Biochemist: The target is an Sm domain-containing protein from candidate division MSBL1: MKNKNNNLIQMTEDKPISLEELLDKEITVQPKGKQKLRGTLTKFDDYMNLVLKNVKEYKDEELVKEYELVVVKGGNIQSITI

The starting antibody Fv, numbered sequentially along each chain, is: VH: QVQLVQSGAEVKKPGASVKVSCKASGYTLRGLLTHWVRQAPGQGLEWVGWIALERDGTFYAQKFRGRVTMTRDTSISTAYMELSRLRSDDTAVYYCARISVSKMTTAFGYWGRGTLVTVSS VL: QAVLTQPPSVSGAPGQRVTISCTGSSSNIDAPDSVHWYQQLPGTAPKLLIYGDDERPSGVPDRFSGSKSGTSASLAITGLQAEDEADYYCQSSDISERAKVFGGGTQLTVL

Here is the predicted structure of the unmutated complex.
């Protein structure tokens, strides 16, 4: 992946998608070394820091915790899926 | 830090098409959308839609679907908005705008100066 | 069609306080940080004045402030000055239409 601090997320090998397009949509974030989070993207910045609302945390597809609001640091993101 | 430079004013007849350009200069985030907003004389602001610069992604407000086409030339950081089958009530200033992400906001922090399109018979 | 409702005009004397309302619905205004305000001076493009309900960009004087309660937002201008004479627009995103929506605009006259 060649995403270079430009708010593009490589969703497929050839067609990156803008974080701005994902605003107000539910996304799944895989943090490095932590459990998956699914929530609604409400904000982002040019460092790919994210604010998610109504967040569910999953371990092995099992819901283990819920949060009203989560900030995810961009450097801690392994992947984002829709 | 971002400047949006728009093409010059246009005068068109009803039934014609117009194509307005918006070039981003200065520091530019490739992943940001270019939004189009119009304003008829003496009227309010009306959102037209957006185009992604880096891929074939567009979204048009329902009112404009079927008449608006947005394209881009990524090599010169330029977005285009084309409006077809023009009517006199399409007379407006057409702005491009981008959000300002350095404040973690979805507000339009960057605006072009606008392109006046006049449709007259 | 989702629409944000603003008064068409407001007025005030220099030094006074004025407020401009913006009323929407649960699909656009009710979310946190959802309402933005723009100032448009005659013959110019809109300029971001308030974002995220109540935040001021750098360079905007603190006599401009925003607030929100439920589906109603408000822009307040204190210490009114002649150069504040402009049009003011609120703006949000409407979830159900997946669209950006503006208020109809408010013309501020300084008497």
């Amino acid at each position: 992946m060649k995403n270079k601090n430009n708010n593009l997320i490589q969703m497929t090998e050839d067609k990156p998608i803008s974080l701005e397009e994902l605003l107000d949509k539910e996304i799944t974030v895989q943090p490095k070394g932590k459990q998956k989070l699914r929530g609604t993207l409400t904000k982002f910045d040019d460092y790919m820091n994210l604010v998610l609302k109504n967040v569910k945390e999953y371990k092995d597809e099992e819901l283990v915790k819920e949060y009203e609001l989560v900030v995810v640091k961009g450097g801690n993101i392994q992947s984002i899926t829709i | 830090q971002v400047q949006l430079v728009q093409s010059g004013a246009e005068v068109k007849k009803p039934g014609a098409s117009v194509k307005v350009s918006c070039k981003a200069s200065g520091y530019t985030l490739r992943g940001l959308l270019t939004h189009w907003v119009r304003q008829a004389p003496g009227q309010g602001l009306e959102w037209v839609g957006w185009i992604a610069l880096e891929r074939d992604g567009t979204f048009y407000a329902q009112k404009f679907r079927g008449r608006v086409t947005m394209t881009r030339d990524t090599s010169i950081s330029t977005a285009y908005m084309e409006l077809s089958r023009l009517r006199s009530d399409d007379t407006a200033v057409y702005y491009c705008a981008r959000i300002s992400v350095s404040k973690m906001t979805t507000a339009f922090g960057y605006w072009g100066r606008g392109t006046l399109v006049t449709v007259s018979s | 069609q989702a629409v944000l409702t603003q008064p068409p005009s407001v007025s005030g004397a220099p030094g006074q306080r004025v407020t401009i309302s913006c009323t929407g619905s649960s699909s656009n205004i009710d979310a946190p940080d959802s309402v933005h305000w723009y100032q448009q001076l005659p013959g110019t493009a809109p300029k971001l004045l308030i974002y995220g309900d109540d935040e001021r960009p750098s360079g905007v004087p603190d006599r401009f402030s925003g607030s929100k309660s439920g589906t109603s937002a408000s822009l307040a201008i204190t210490g009114l000055q002649a150069e504040d004479e402009a049009d003011y627009y609120c703006q949000s995103s409407d979830i159900s239409e997946r669209a950006k929506v503006f208020g109809g605009g408010t013309q501020l006259t300084v008497l």

Structural biologist: All structures and binding effects here are inferred by computation, not measured.

Biochemist: What comes of heavy-chain Tyr27 to Gly and Ile99 to Thr, with light-chain Arg98 to Ser?

Structural biologist: Tyr27 grazes target Asn5, Ile99 rests against target Glu20 and Phe44, and Arg98 lies near target Lys25. Predicted affinity is far lower than the starting design's, and no reliable pose shows which mutation is responsible.

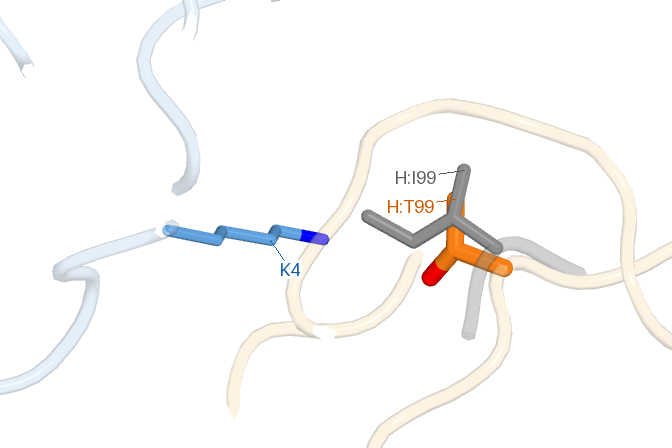
Heavy-chain Ile99 to Thr near target Lys4, with the old binder overlaid on the new pose, the old side chain gray, the new orange and the target blue. Only one of the repeated predictions is pictured each time, with dashes for its possible hydrogen bonds; the description keeps to bonds found in a majority of the models.

Biochemist: And heavy-chain Leu29 to Tyr, Leu32 to Asp and Ala52 to Asp?

Structural biologist: The leucines meet target Asp46 and Phe44 respectively, while Ala52 brushes target Glu21. This mutant is far inferior by the score. Its placement is uncertain, but two added carboxylates may suit this acidic surface poorly.

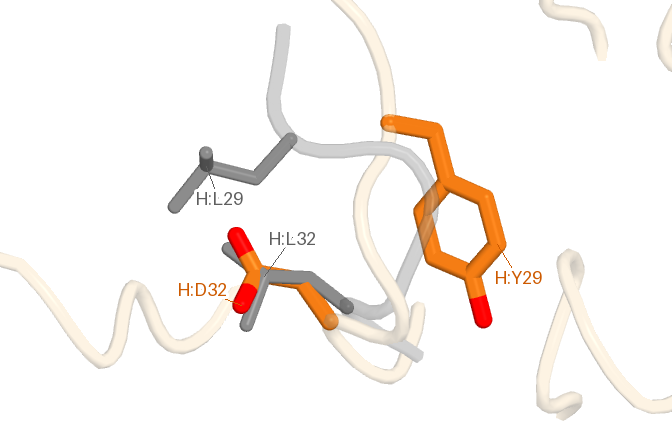
Heavy-chain Leu29 to Tyr and Leu32 to Asp, overlaid, with no target residue close enough to draw.

Biochemist: What about heavy-chain Trp50 to Asn with Glu54 to Leu?

Structural biologist: Trp50 lies against target Glu21, and Glu54 against target Leu8. Predicted affinity is lower. Losing the broad indole ring could matter, though there is no dependable structure to check.

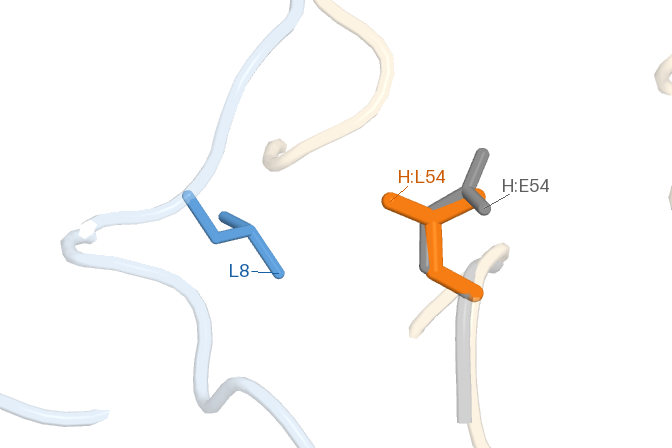
Heavy-chain Glu54 to Leu beside target Leu8.

Biochemist: How do heavy-chain Leu32 to Thr and Leu33 to Asn fare?

Structural biologist: Leu32 touches target Phe44, while Leu33 covers target Glu20 and Glu21 and makes a backbone hydrogen bond to the former. The pair is inferior by the score. The pose is unresolved, but polar replacements plausibly sacrifice hydrophobic packing.

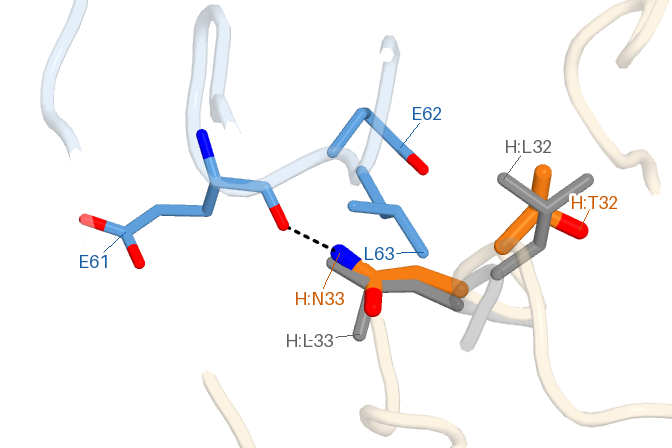
Heavy-chain Leu32 to Thr and Leu33 to Asn, overlaid, with target Glu61, Glu62 and Leu63.

Biochemist: And heavy-chain Ile99 to Phe with Met104 to Tyr?

Structural biologist: Both originals contact target Phe44, and Met104 also reaches target Lys43, Asp45 and Asn49. Predicted affinity is lower. The rings may be too bulky, although the modelled arrangement is unreliable.

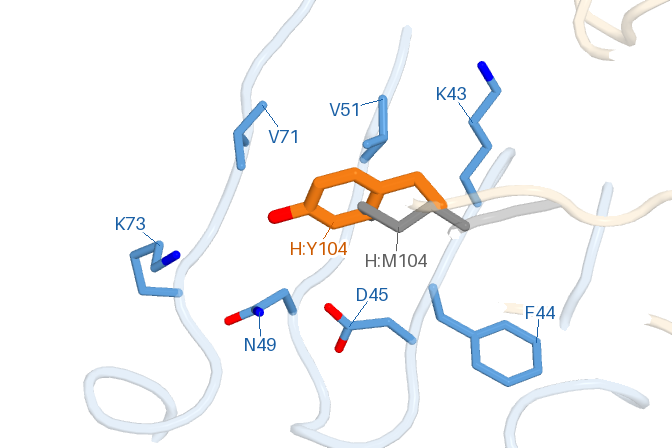
Heavy-chain Met104 to Tyr among target Lys43, Phe44, Asp45 and Asn49.

Biochemist: What does light-chain Arg98 to Glu do alone?

Structural biologist: Arg98 sits near another positive charge, target Lys25. The reversal is inferior by the score. No trustworthy pose explains why, but an apparent repulsion is evidently not a sure route to improvement.

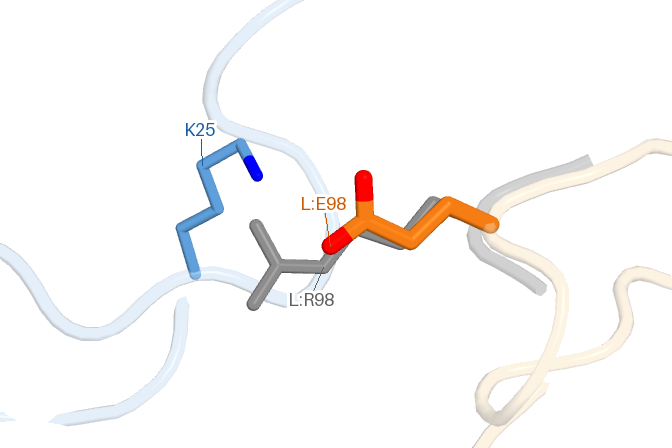
Light-chain Arg98 to Glu with target Lys25.

Biochemist: How about heavy-chain Arg55 to Asn and Ile99 to Val?

Structural biologist: Arg55 leans on target Ile17 and forms a salt bridge with target Glu21, while Ile99 meets target Glu20 and Phe44. Predicted affinity comes out lower. With the geometry uncertain, the lost charge and shorter side chains are only suspects.

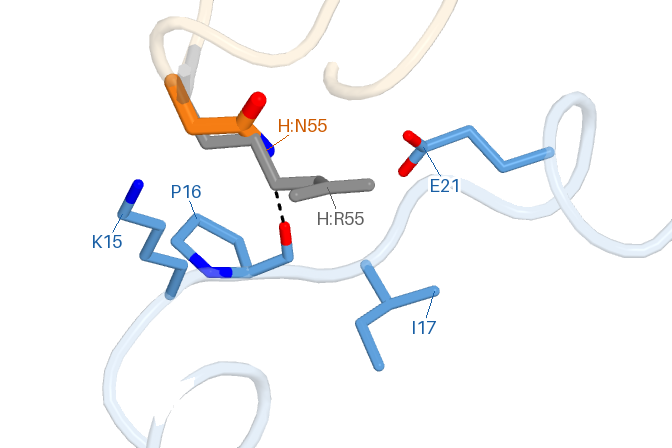
Heavy-chain Arg55 to Asn near target Ile17 and Glu21.

Biochemist: And heavy-chain Trp50 to Asn with Met104 to Glu?

Structural biologist: Trp50 contacts target Glu21, and Met104 lies along the target strand around Phe44. This mutant is far inferior by the score. It has no convincing pose, but a carboxylate near target Asp45 could be repelled.

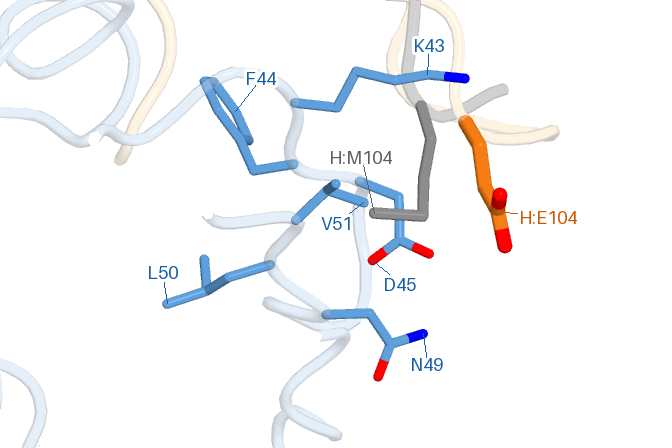
Heavy-chain Met104 to Glu beside target Lys43, Phe44 and Asp45.

Biochemist: What about heavy-chain Met104 to Leu with light-chain Ser34 to Asp?

Structural biologist: Met104 occupies that same strand site, while Ser34 has no consistent partner. Predicted affinity is higher, making this the running best. Leu104 keeps methionine's contacts and adds target Val51. Asp34 takes over a salt bridge to target Lys43 from light-chain Asp33. Either the branched hydrophobe or the relocated charge pair could be responsible.

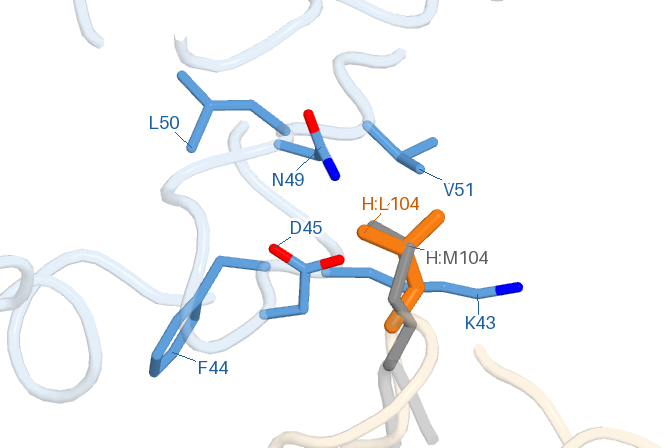
Heavy-chain Met104 to Leu with target Lys43, Phe44, Asp45, Asn49 and Val51.

Biochemist: On that background, what does light-chain Asp33 to Asn do?

Structural biologist: Asp33 now only skims target Thr42. The mutant is superior by the score and is carried forward. Asn33 just brushes target Asp24, but light-chain Asp34 gains a salt bridge to target Lys53, light-chain Pro32 meets target Thr40, and heavy-chain Thr106 hydrogen-bonds to the backbone of target Phe44. Some packing on target Glu21 and Asp24 is lost. Removing a spare negative charge near other acids may let the loop settle.

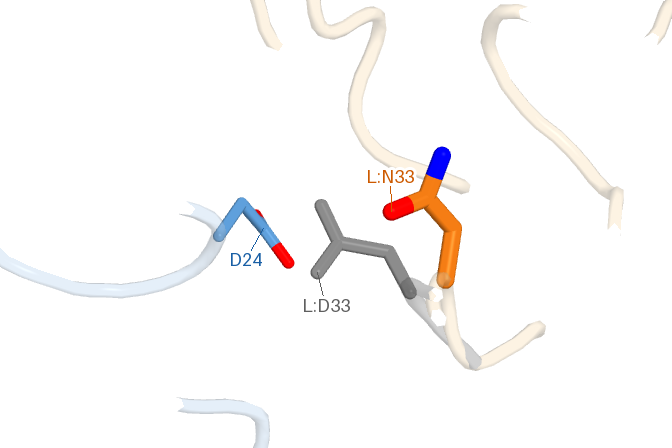
Light-chain Asp33 to Asn, overlaid, near target Asp24.

Biochemist: And heavy-chain Leu29 to Phe, Arg30 to Ala and Ala52 to Ser?

Structural biologist: Here Leu29 contacts target Lys4, Asn7 and Asp46, Arg30 grazes the target's N-terminal segment, and Ala52 has no stable contact. Predicted affinity is higher, so all three join the running best. Phe29 retains target Asp46, Ala30 meets target Lys2, and Ser52 lightly touches target Glu21. Dropping a positive charge near lysines might help, but the contacts offer no clear explanation.

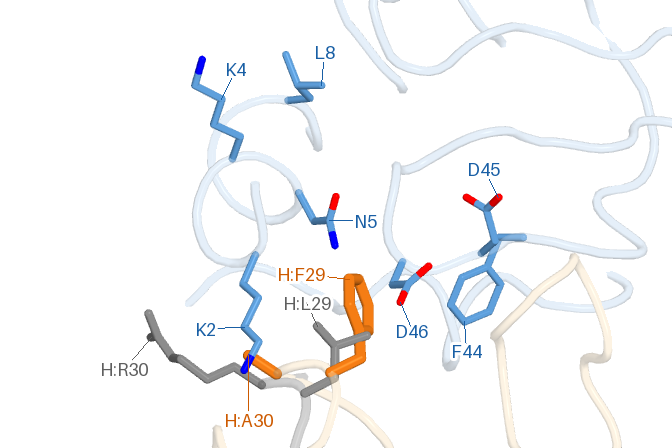
Heavy-chain Leu29 to Phe and Arg30 to Ala with target Lys2, Lys4 and Asp46.

Biochemist: What follows from heavy-chain Phe29 to Tyr with light-chain Asn33 to Lys?

Structural biologist: Phe29 rests on target Asp46, and Asn33 now on target Asp24. The result is inferior by the score. Both contacts persist and Tyr29 adds target Phe44, so the contacts leave the decline unexplained.

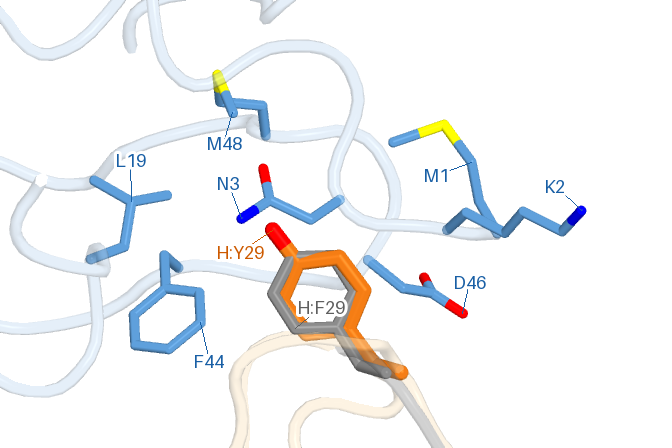
Heavy-chain Phe29 to Tyr near target Phe44 and Asp46.

Biochemist: And heavy-chain Ser52 to Arg?

Structural biologist: Ser52 scarcely reaches target Glu21. Predicted affinity is about the same, and serine stays. Arg52 forms a salt bridge with that glutamate while heavy-chain Arg55 loses its own, which looks like an even trade.

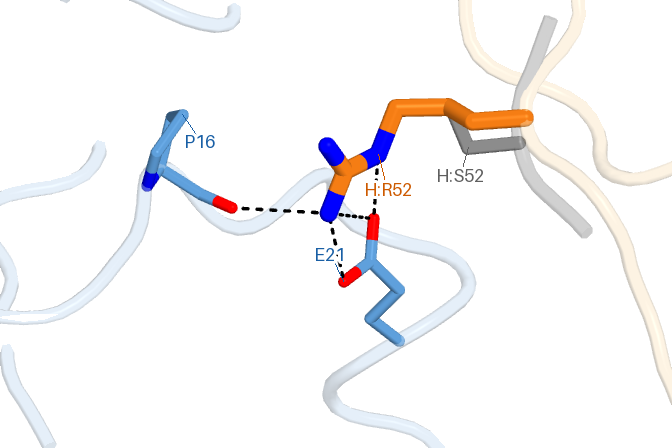
Heavy-chain Ser52 to Arg with target Pro16 and Glu21.

Biochemist: How about heavy-chain Ile99 to Asn with light-chain Pro32 to Asn?

Structural biologist: Ile99 still spans target Glu20 and Phe44. Pro32 sits against target Thr40 and Lys53, with a backbone hydrogen bond to the lysine. Predicted affinity is far lower. No clear pose emerges, though lost hydrophobic packing or a loosened loop could contribute.

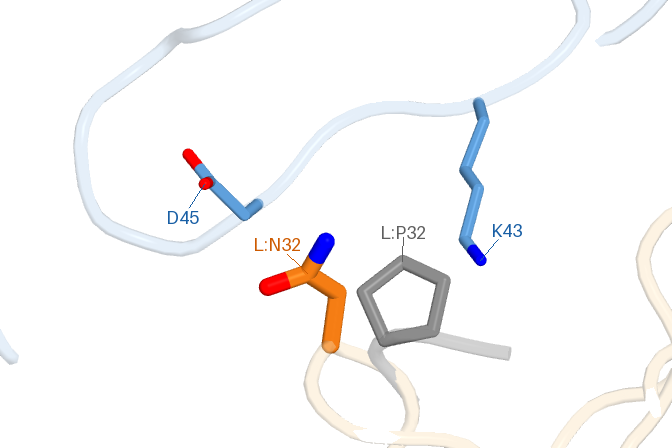
Light-chain Pro32 to Asn, overlaid, with target Lys43 and Asp45.

Biochemist: What do heavy-chain Gly31 to Leu and Leu33 to Ile give?

Structural biologist: The original backbones hydrogen-bond to target Ser18 and Glu20 respectively. By the score, the mutant is far inferior. Both new side chains touch the target, but both bonds vanish, and heavy-chain Phe29 and Leu32 lose their hold on target Asp46 and Phe44. Added bulk or altered branching probably distorts the loop.

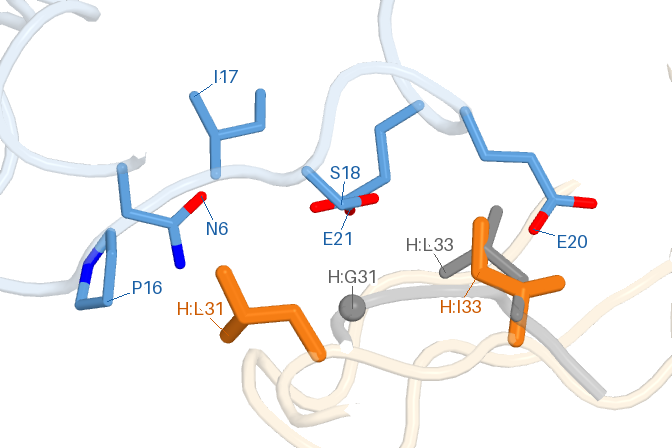
Heavy-chain Gly31 to Leu and Leu33 to Ile near target Ser18, Glu20 and Glu21.

Biochemist: And heavy-chain Phe29 to Gly with light-chain Pro32 to Ala?

Structural biologist: Phe29 covers target Asp46, and Pro32 engages target Thr40 and Lys53. Predicted affinity is lower. The pose shifts: Gly29 has no lasting contact, Ala32 keeps only the packing against the lysine, and heavy-chain Thr106 loses its hydrogen bond. Smaller, more flexible residues may support these loops less well.

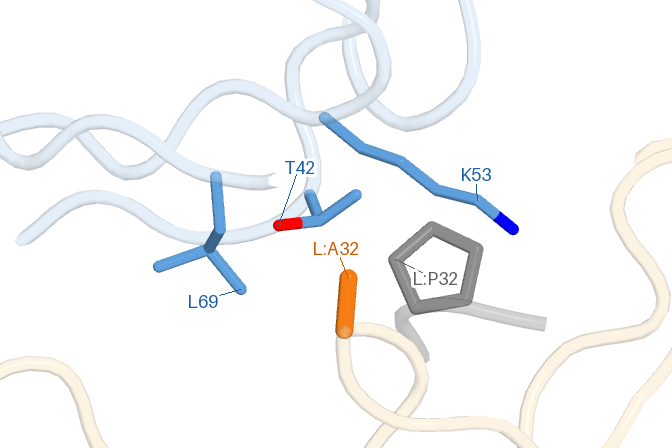
Light-chain Pro32 to Ala, overlaid, with target Thr42, Lys53 and Leu69.

Biochemist: What about heavy-chain Phe29 to Glu, Arg55 to Ser and Thr106 to Glu?

Structural biologist: Phe29 meets target Asp46, and Arg55 now pairs with target Glu13 and Glu21. Thr106 nestles against target Leu23, Lys43 and Phe44. The combination is far inferior by the score. Both new glutamates make only glancing contact, and Ser55 offers a hydrogen bond to target Glu21 in place of the salt bridges. Lost packing and a more negative binder facing acidic patches are likely causes.

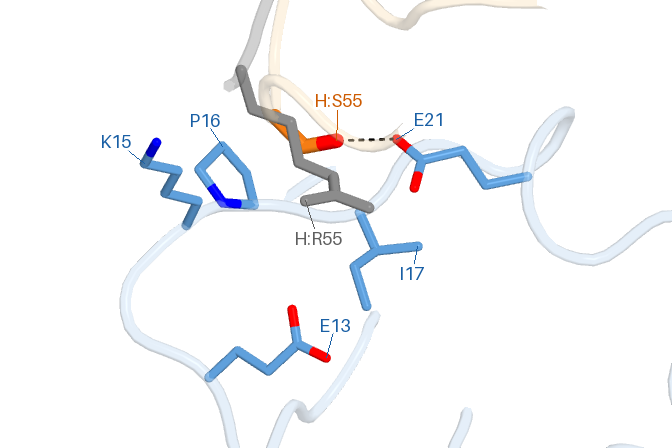
Heavy-chain Arg55 to Ser with target Glu13, Lys15 and Glu21.

Biochemist: And heavy-chain Leu33 to Val, Glu54 to Ala and Ile99 to Arg?

Structural biologist: Leu33 contacts target Glu20 and Glu21, Ile99 contacts target Glu20 and Phe44, and Glu54 has no regular partner now. Predicted affinity is far lower. The structure is uncertain, but arginine may fit poorly where isoleucine packs.

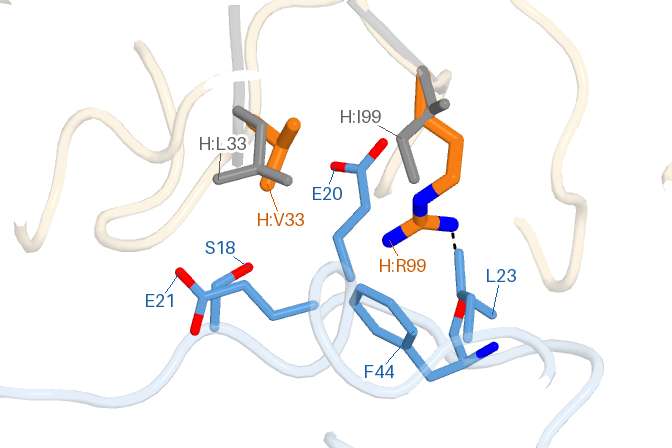
Heavy-chain Ile99 to Arg and Leu33 to Val near target Glu20, Glu21 and Phe44.

Biochemist: Which design is best overall?

Structural biologist: It carries heavy-chain Leu29 to Phe, Arg30 to Ala, Ala52 to Ser and Met104 to Leu, plus light-chain Asp33 to Asn and Ser34 to Asp. Its interface is confidently modelled, and its predicted affinity is far higher than the starting design's: VH: QVQLVQSGAEVKKPGASVKVSCKASGYTFAGLLTHWVRQAPGQGLEWVGWISLERDGTFYAQKFRGRVTMTRDTSISTAYMELSRLRSDDTAVYYCARISVSKLTTAFGYWGRGTLVTVSS VL: QAVLTQPPSVSGAPGQRVTISCTGSSSNIDAPNDVHWYQQLPGTAPKLLIYGDDERPSGVPDRFSGSKSGTSASLAITGLQAEDEADYYCQSSDISERAKVFGGGTQLTVL

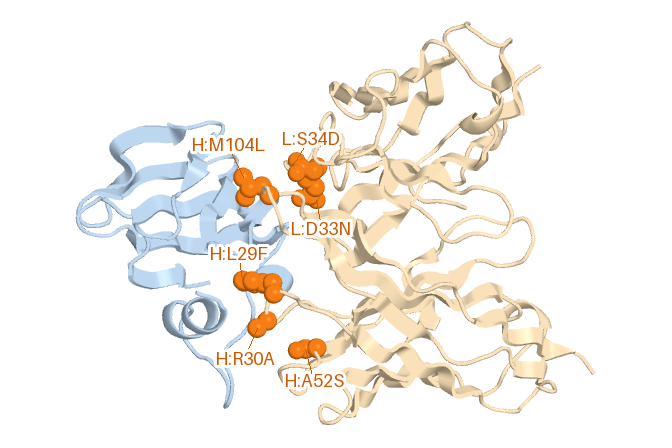
The final complex, with the target pale blue, the binder pale orange and the mutated side chains as orange spheres.

Biochemist: So what does this target want from a binder?

Structural biologist: The predictions favor aliphatic side chains around target Phe44, supplied by heavy-chain Leu32, Ile99, Val101 and Leu104, with heavy-chain Thr106 bonding to its backbone and heavy-chain Phe29 covering target Asp46. Heavy-chain Gly31 and Leu33 provide backbone bonds to target Ser18 and Glu20, while heavy-chain His35, Trp50 and Arg55 meet the target's glutamates with a hydrogen bond, an aromatic surface and a positive charge. In the light chain, the favored set is rigid Pro32, neutral Asn33 and acidic Asp34, the last pairing with target Lys43 and Lys53.

The predictions disfavor acids at the heavy-chain packing positions, bulk at heavy-chain Gly31 and replacing heavy-chain Ile99, although those lessons come from combined mutations. Single mutations argue against reversing the charge of light-chain Arg98, and suggest no benefit from a salt bridge that merely displaces another.